Researcher: The target is a bacterial YdhG-like domain-containing protein: MIKSKKDFVNFKQYAKISLTMQSNATSPQQYIKELPEDRKKVITKIRQTILNNLPKGFEEQMSYGMLGFVVPHSIYPDGYHCNPDLPLPFMNLASQKHFVSLYHSGIYASAELMNWFVDEYPKRVKTKLDMGKSCVRFKNMNNIPYELIGELCSKMNVEDWIALYEKNIKKA
The starting design is an 84-residue minibinder: MIKKAIEIVLEQLKKESPEVAEKYSDSLNTIIEKYENGTDLEEVADEFEDAYDDVMSDLTPFALDQFLVAVNNQMFIEDLLDNE

In silico complex, binder last:
Amino acid sequence: MIKSKKDFVNFKQYAKISLTMQSNATSPQQYIKELPEDRKKVITKIRQTILNNLPKGFEEQMSYGMLGFVVPHSIYPDGYHCNPDLPLPFMNLASQKHFVSLYHSGIYASAELMNWFVDEYPKRVKTKLDMGKSCVRFKNMNNIPYELIGELCSKMNVEDWIALYEKNIKKA
Amino acid sequence: MIKKAIEIVLEQLKKESPEVAEKYSDSLNTIIEKYENGTDLEEVADEFEDAYDDVMSDLTPFALDQFLVAVNNQMFIEDLLDNE
């Protein structure tokens, strides 16, 4: 466990935390508490936007050192096909060194949802959409499209995600 | 420590996404070389963090999930075996 901010500047502890690139936080509250102040505000607001708009059945939990949103085993007992002990993943949210990243599995599994998001993004903010192969990146903390993120979160319910996952991802 | 962590990342990338591994191999090995040549640990860790963030963005969702599980497990094992 990280003992204090001064422990972060200790060369051994600083390097260990940086090397994992994944937080050791065991709760969303701990994760956010450990962020720099400017990142706390942004991550808190995105997190709350997700929680306010995500359909019933998804659960928040720490996942891979990031804020995670999953389909729990109580709803999808098979879990994640690559490791059934893990619940089916759906979304992750992380503060990374140069950007905030929003991972949304539905966008990458649905061309229709991807096209909608890409088409809507420039209508909401002036900064260009920056997507990797697995996440949306936000490099300017003042230009995050919270309303669009909320709309995205509302677009796919648990049943839709399970069906899409089984059709396009699990069978592979 | 940092050398082993970078080696774990590179080894796991080769398993999960050879094209991403090829893309980042030179930069990751350069970071190792800088560390071995006495570059300050904070600077090396900073550069590794940059590379790691880019790697995560470049993996497809399946490859990313497999990569994160494997890297986290291997680093936990190495931490237990480390005498620091």
What is the site like?

Modeller: The target offers aromatic residues such as Tyr64, Tyr80 and Trp161, other nonpolar ones such as Leu19, Met21 and Pro89, and polar or charged ones including Gln22, Asn92, Lys97 and Lys133. The starting binder has no reliable placement on it. All the structures and binding effects we discuss come from computation, not measurement.

Researcher: Should Gln66His, in the binder's helix 4, be considered a gain-of-binding mutation?

Modeller: No, it is predicted to be neutral. Neither version has a dependable pose, so there are no contacts to compare. The starting design remains the running best.

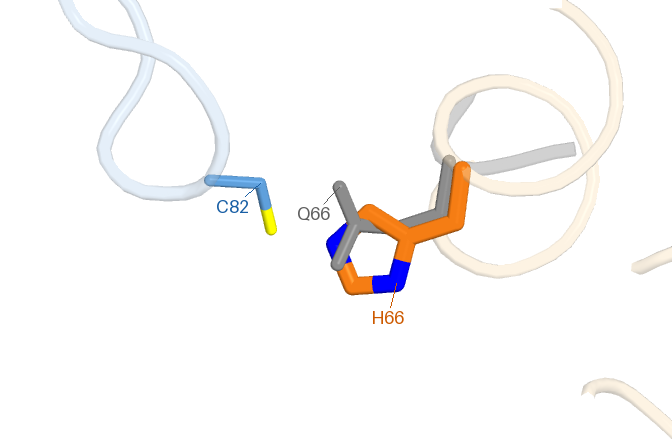
Gln66His near target Cys82, with the old side chain gray, the new one orange and target residues blue. The close-ups each come from a single predicted structure, whose polar contacts are dashed; a bond that most other predictions lack is treated as absent in the text.

Researcher: Do Ile2Tyr in helix 1 and Ser57Leu in helix 3 together improve recognition of the target?

Modeller: No, predicted recognition worsens. Both add bulk, but the pose is still uncertain and neither mutation can be singled out. Both are dropped.

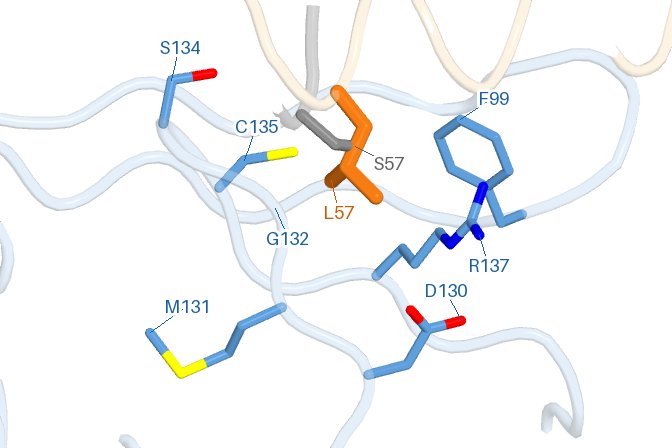
Ser57Leu with target residues including Phe99, Ser134 and Arg137.

Researcher: What happens to binding when the binder carries Leu59Thr?

Modeller: It is expected to deteriorate. The loop between helices 3 and 4 gets a smaller, more polar side chain, but without a trustworthy pose, contacts cannot explain the loss. Leu59 stays.

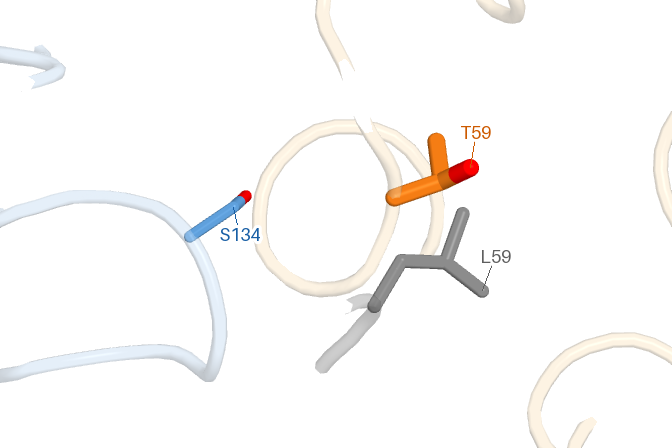
Leu59Thr beside target Ser134.

Researcher: Does Val69Met, in helix 4, count as a gain of binding?

Modeller: Yes, the predicted gain is large. The binder now takes a well-defined pose, with Met69 against target Tyr64, Tyr80 and Leu86. Methionine is longer and more flexible than valine, so it plausibly reaches a nonpolar patch that valine cannot, and it also suits a helix better. This design becomes the running best.

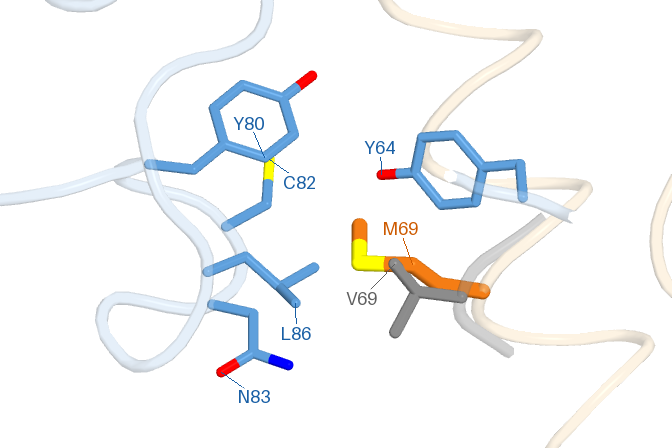
Val69Met among target Tyr64, Tyr80, Cys82, Asn83 and Leu86.

Researcher: Does adding Met56Phe and Asp58Ile, both in helix 3, improve recognition?

Modeller: No, modelled recognition worsens sharply. Beforehand, binder Met56 rests on target Met66 and makes a backbone hydrogen bond to target Ser134, while binder Asp58 just grazes target Lys133. Afterward, the binder cannot be placed reliably. This design alone cannot separate the rigid ring from the lost charge, and neither is kept.

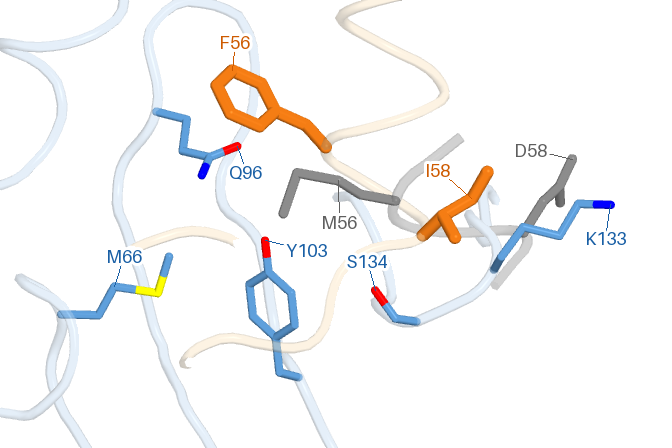
Met56Phe and Asp58Ile with target residues including Met66, Lys133 and Ser134.

Researcher: What happens to binding with Asp65Tyr, in helix 4?

Modeller: It is predicted to improve greatly. Asp65 lies against target Tyr64 and Tyr80, hydrogen-bonding to the latter. Tyrosine gives up that bond but keeps both neighbours, reaches target Pro89 and Asn92, and hydrogen-bonds to Asn92. Nearby, binder Pro61 gains contact with target Ser105, and binder Phe62 with target Pro89 and Trp161. A ring with a polar tip probably suits this aromatic patch better than a charge, which is costly to bury. This is the new running best.

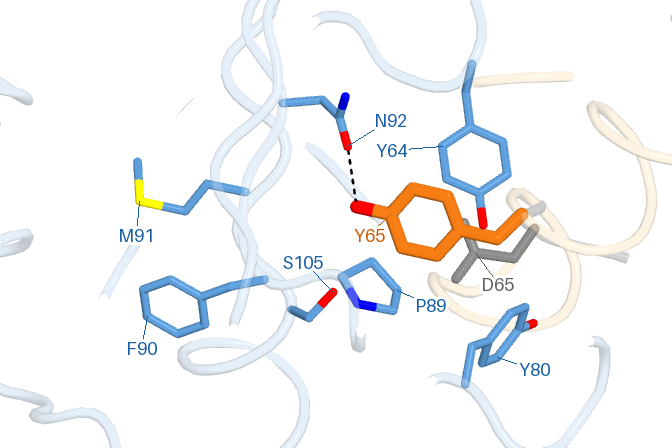
Asp65Tyr with target residues including Tyr64, Tyr80, Pro89 and Asn92.

Researcher: Should Asp58Ile on its own be considered a gain-of-binding mutation?

Modeller: No, it brings a large predicted loss and is discarded. The pose becomes uncertain again, this time with binder Met56 intact. Asp58 only brushes target Lys133, so direct contact does not explain the size of the effect. Its charge may help at longer range, or the end of helix 3 may tolerate isoleucine poorly.

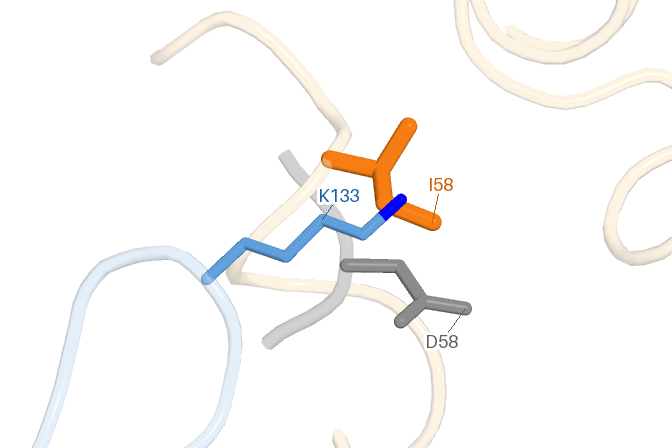
Asp58Ile laid onto the earlier design's pose, beside target Lys133.

Researcher: Does Leu68Val, in helix 4, confer better recognition?

Modeller: No, computed recognition is far worse. Leu68 sits against target Gln22 and Tyr64 and makes a backbone hydrogen bond to Gln22, whereas valine retains only Tyr64. Binder Asn72 trades packing on Gln22 for a hydrogen bond, and binder Ser57 gains one to target Arg137. These apparently cannot make up for the shorter reach, so Leu68 stays.

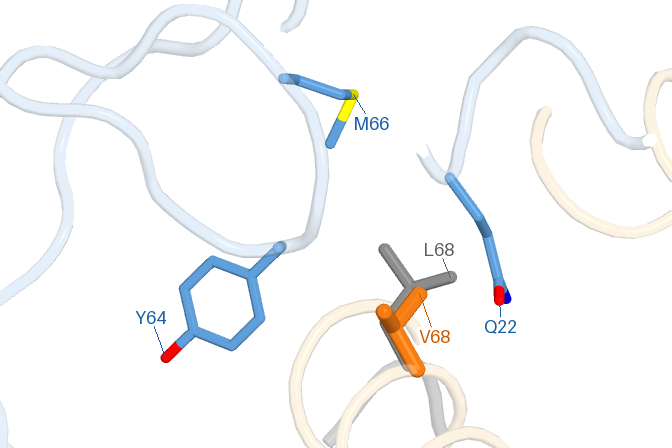
Leu68Val with target Gln22, Tyr64 and Met66.

Researcher: How does binding respond to Ile2Met?

Modeller: It is expected to stay level. Both side chains lean on target Tyr14, and Met2 adds a backbone hydrogen bond to it with no evident benefit. The running best is unchanged.

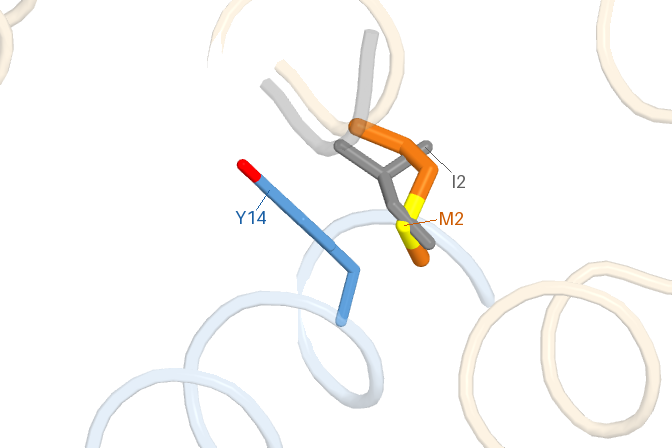
Ile2Met beside target Tyr14.

Researcher: Do Ala45Leu in helix 3 and Phe76Lys in helix 4 make a gain-of-binding design?

Modeller: Yes, it is predicted to gain binding. Binder position 45 moves its contact from target Tyr14 to Ala15, and binder Ala5 now meets target Leu19. Binder position 76 has no lasting target contact either way. Leucine may fill space against the target helix, while lysine may suit solvent better than phenylalanine, but the credit cannot be divided. Both join the running best.

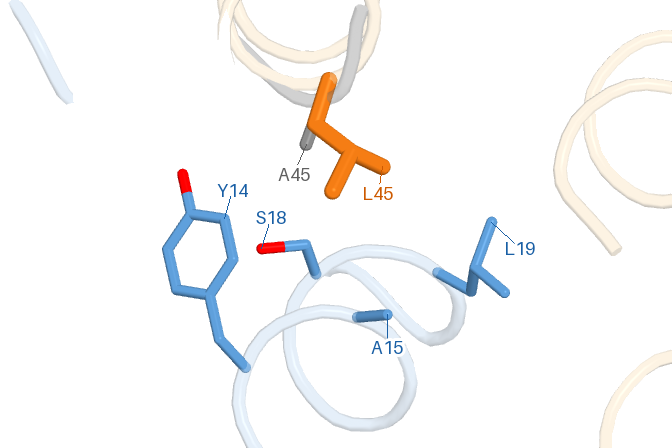
Ala45Leu with target Tyr14, Ala15, Ser18 and Leu19.

Researcher: Does Leu68Ala improve recognition?

Modeller: No, predicted recognition falls steeply. Alanine keeps the backbone hydrogen bond to target Gln22 and the contact with target Tyr64, but no longer packs against Gln22. Binder Ser57 gains a hydrogen bond to target Arg137, while binder Ala5 leaves target Leu19. Both smaller replacements lose the Gln22 packing, which suggests that leucine's length matters. It is retained.

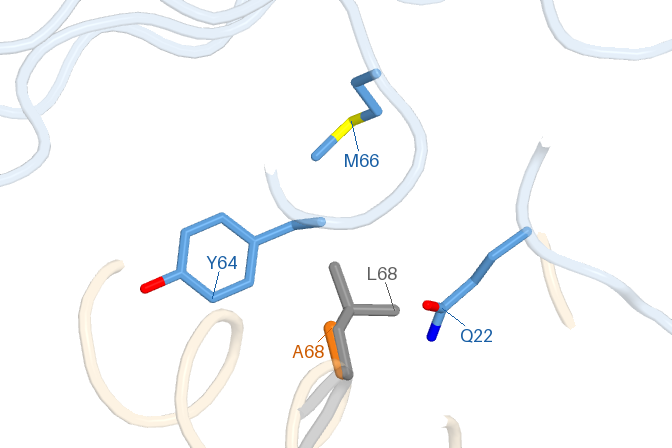
Leu68Ala with target Gln22, Tyr64 and Met66.

Researcher: What happens when the binder carries Asp82Glu, near the end of helix 4?

Modeller: Modelled binding stays about level. Aspartate has no stable partner on the target, while the longer glutamate reaches target Tyr14. Binder Leu41 and Leu45 add contacts in that region, but packing on target Leu19, Met21 and Gln22 is reduced. The changes may cancel, and the mutation is not kept.

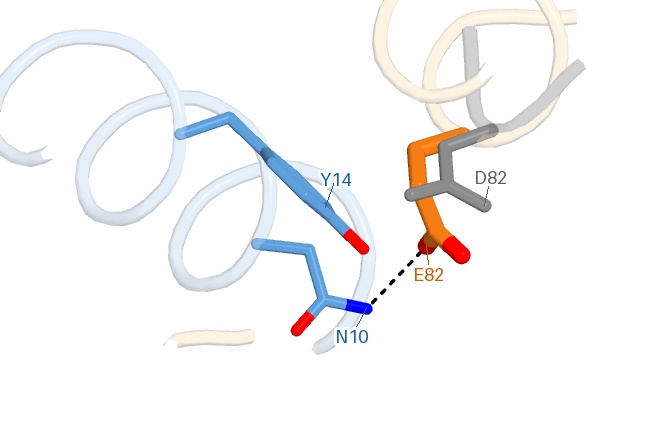
Asp82Glu with target Asn10 and Tyr14.

Researcher: Is Thr60Ser, in the loop before helix 4, a gain-of-binding mutation?

Modeller: No, its computed effect is neutral. Either residue only skims target Lys133 and Ser134, so threonine's extra methyl group seems to matter little. Contacts elsewhere shift toward target Gln13 and Ile17 without net benefit. Thr60 stays.

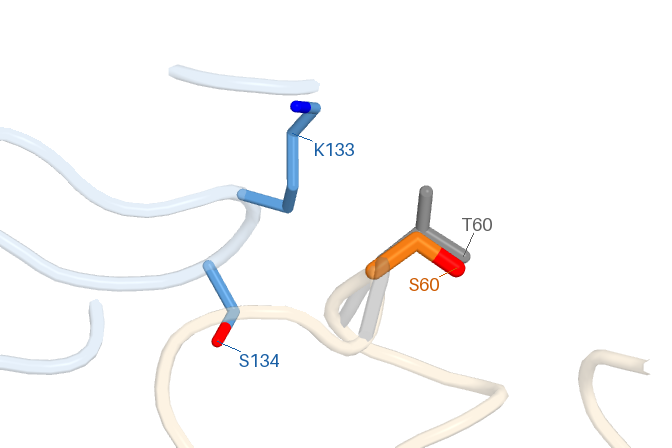
Thr60Ser beside target Lys133 and Ser134.

Researcher: Does Ile2Leu confer improved recognition?

Modeller: No, predicted recognition is essentially unaffected. In the running best, Ile2 now rests on target Leu19, which leucine hardly reaches. That contact appears to contribute little, and the mutation is not carried forward.

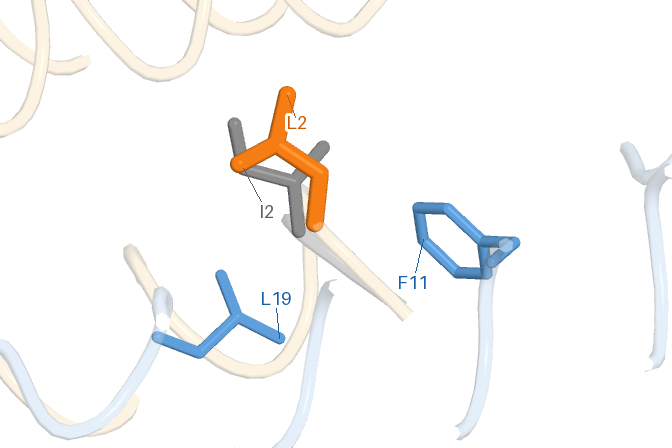
Ile2Leu with target Phe11 and Leu19.

Researcher: What becomes of binding with Phe62Lys, early in helix 4?

Modeller: It is expected to hold roughly steady. Phe62 nestles among target Tyr80, Pro89, Trp161, Tyr165 and Ile169, and lysine keeps only Ile169. The pose shifts, and among other changes binder Gln66 loses its hydrogen bond to target Tyr80, while binder Glu42 gains a salt bridge to target Lys16. The new contacts may compensate, though they do not clearly explain why so much packing is dispensable. Phe62 stays.

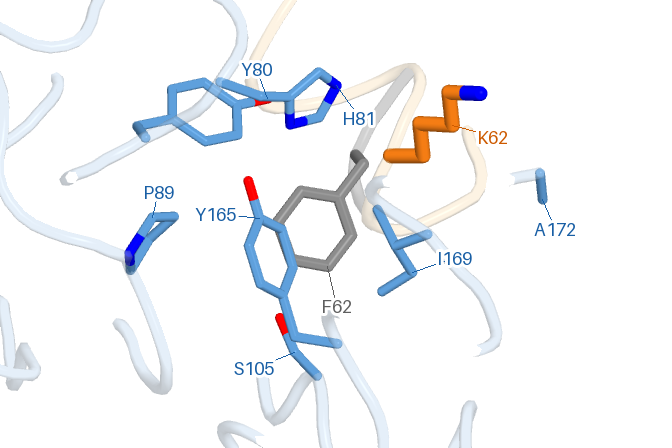
Phe62Lys with target residues including Tyr80, Pro89, Tyr165 and Ile169.

Researcher: Should Leu41Phe, in helix 3, be considered a gain of binding?

Modeller: No, the prediction is neutral. Leucine touches target Phe11, whereas the larger ring lies on target Gln13, Lys16 and Ile17. The salt bridge from binder Glu42 to Lys16 appears again, but packing on target Leu19, Met21 and Gln22 is reduced. It looks like an even exchange, and the running best stands.

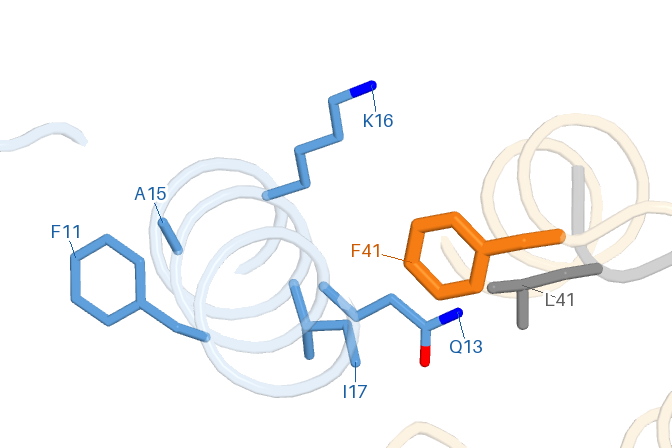
Leu41Phe with target Phe11, Gln13, Ala15, Lys16 and Ile17.

Researcher: Does Met75Ile, in helix 4, improve recognition?

Modeller: No, modelled recognition is about the same. Methionine makes glancing contact with target Leu19, while isoleucine settles on target Met21. Possibly offsetting that, binder Glu49 loses Met21, binder Ala5 loses Leu19, and binder Leu68 loses its backbone hydrogen bond to target Gln22. Met75 stays.

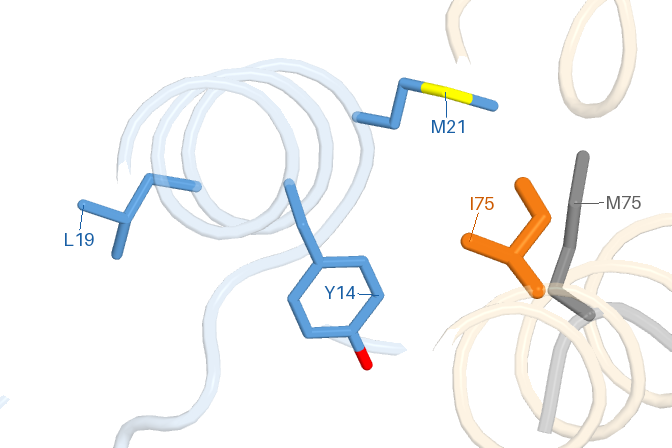
Met75Ile with target Tyr14, Leu19 and Met21.

Researcher: Which design is best overall?

Modeller: The one carrying Ala45Leu, Asp65Tyr, Val69Met and Phe76Lys, which has a confidently modelled interface and far better predicted binding than the start: MIKKAIEIVLEQLKKESPEVAEKYSDSLNTIIEKYENGTDLEEVLDEFEDAYDDVMSDLTPFALYQFLMAVNNQMKIEDLLDNE

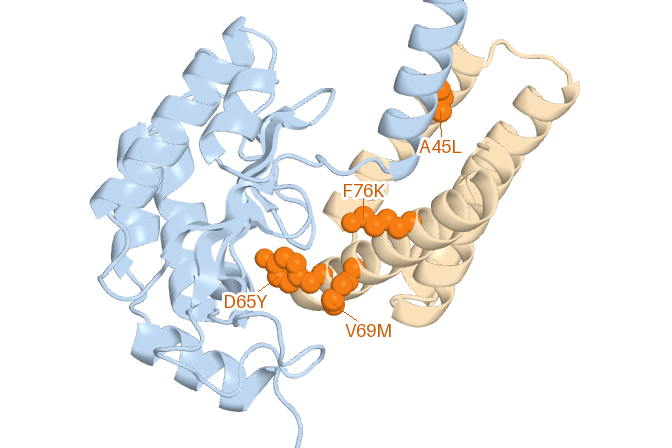
The final complex, with the target pale blue, the binder pale orange and the side chains that differ from the start as orange spheres.

Researcher: What does this target want from a binder?

Modeller: The predictions favor substantial, uncharged side chains where binder helix 4 meets target Tyr64 and Tyr80. That means tyrosine at 65, to pack and to hydrogen-bond with target Asn92, and leucine at 68, to span target Gln22 and Tyr64. They also favor methionine at 69, although its partner in the final model is target Asn83.

Helix 3 supplies a polar complement, with binder Asp46 and Asp50 forming salt bridges to target Lys97 and binder Asp53 hydrogen-bonding to target Gln96, though no mutation tests these. Binder Leu45 and Lys76 are favored as a pair.

The predictions argue against shortening binder Leu68 or replacing Asp58 with isoleucine, and, without a structural explanation, against Leu59Thr or Ile2Tyr combined with Ser57Leu. The single mutations at binder positions 2, 41, 60, 62, 75 and 82 change little. Contacts alone are therefore an incomplete guide: well-packed Phe62 tolerates lysine, while Asp58, which scarcely meets the target, does not tolerate isoleucine.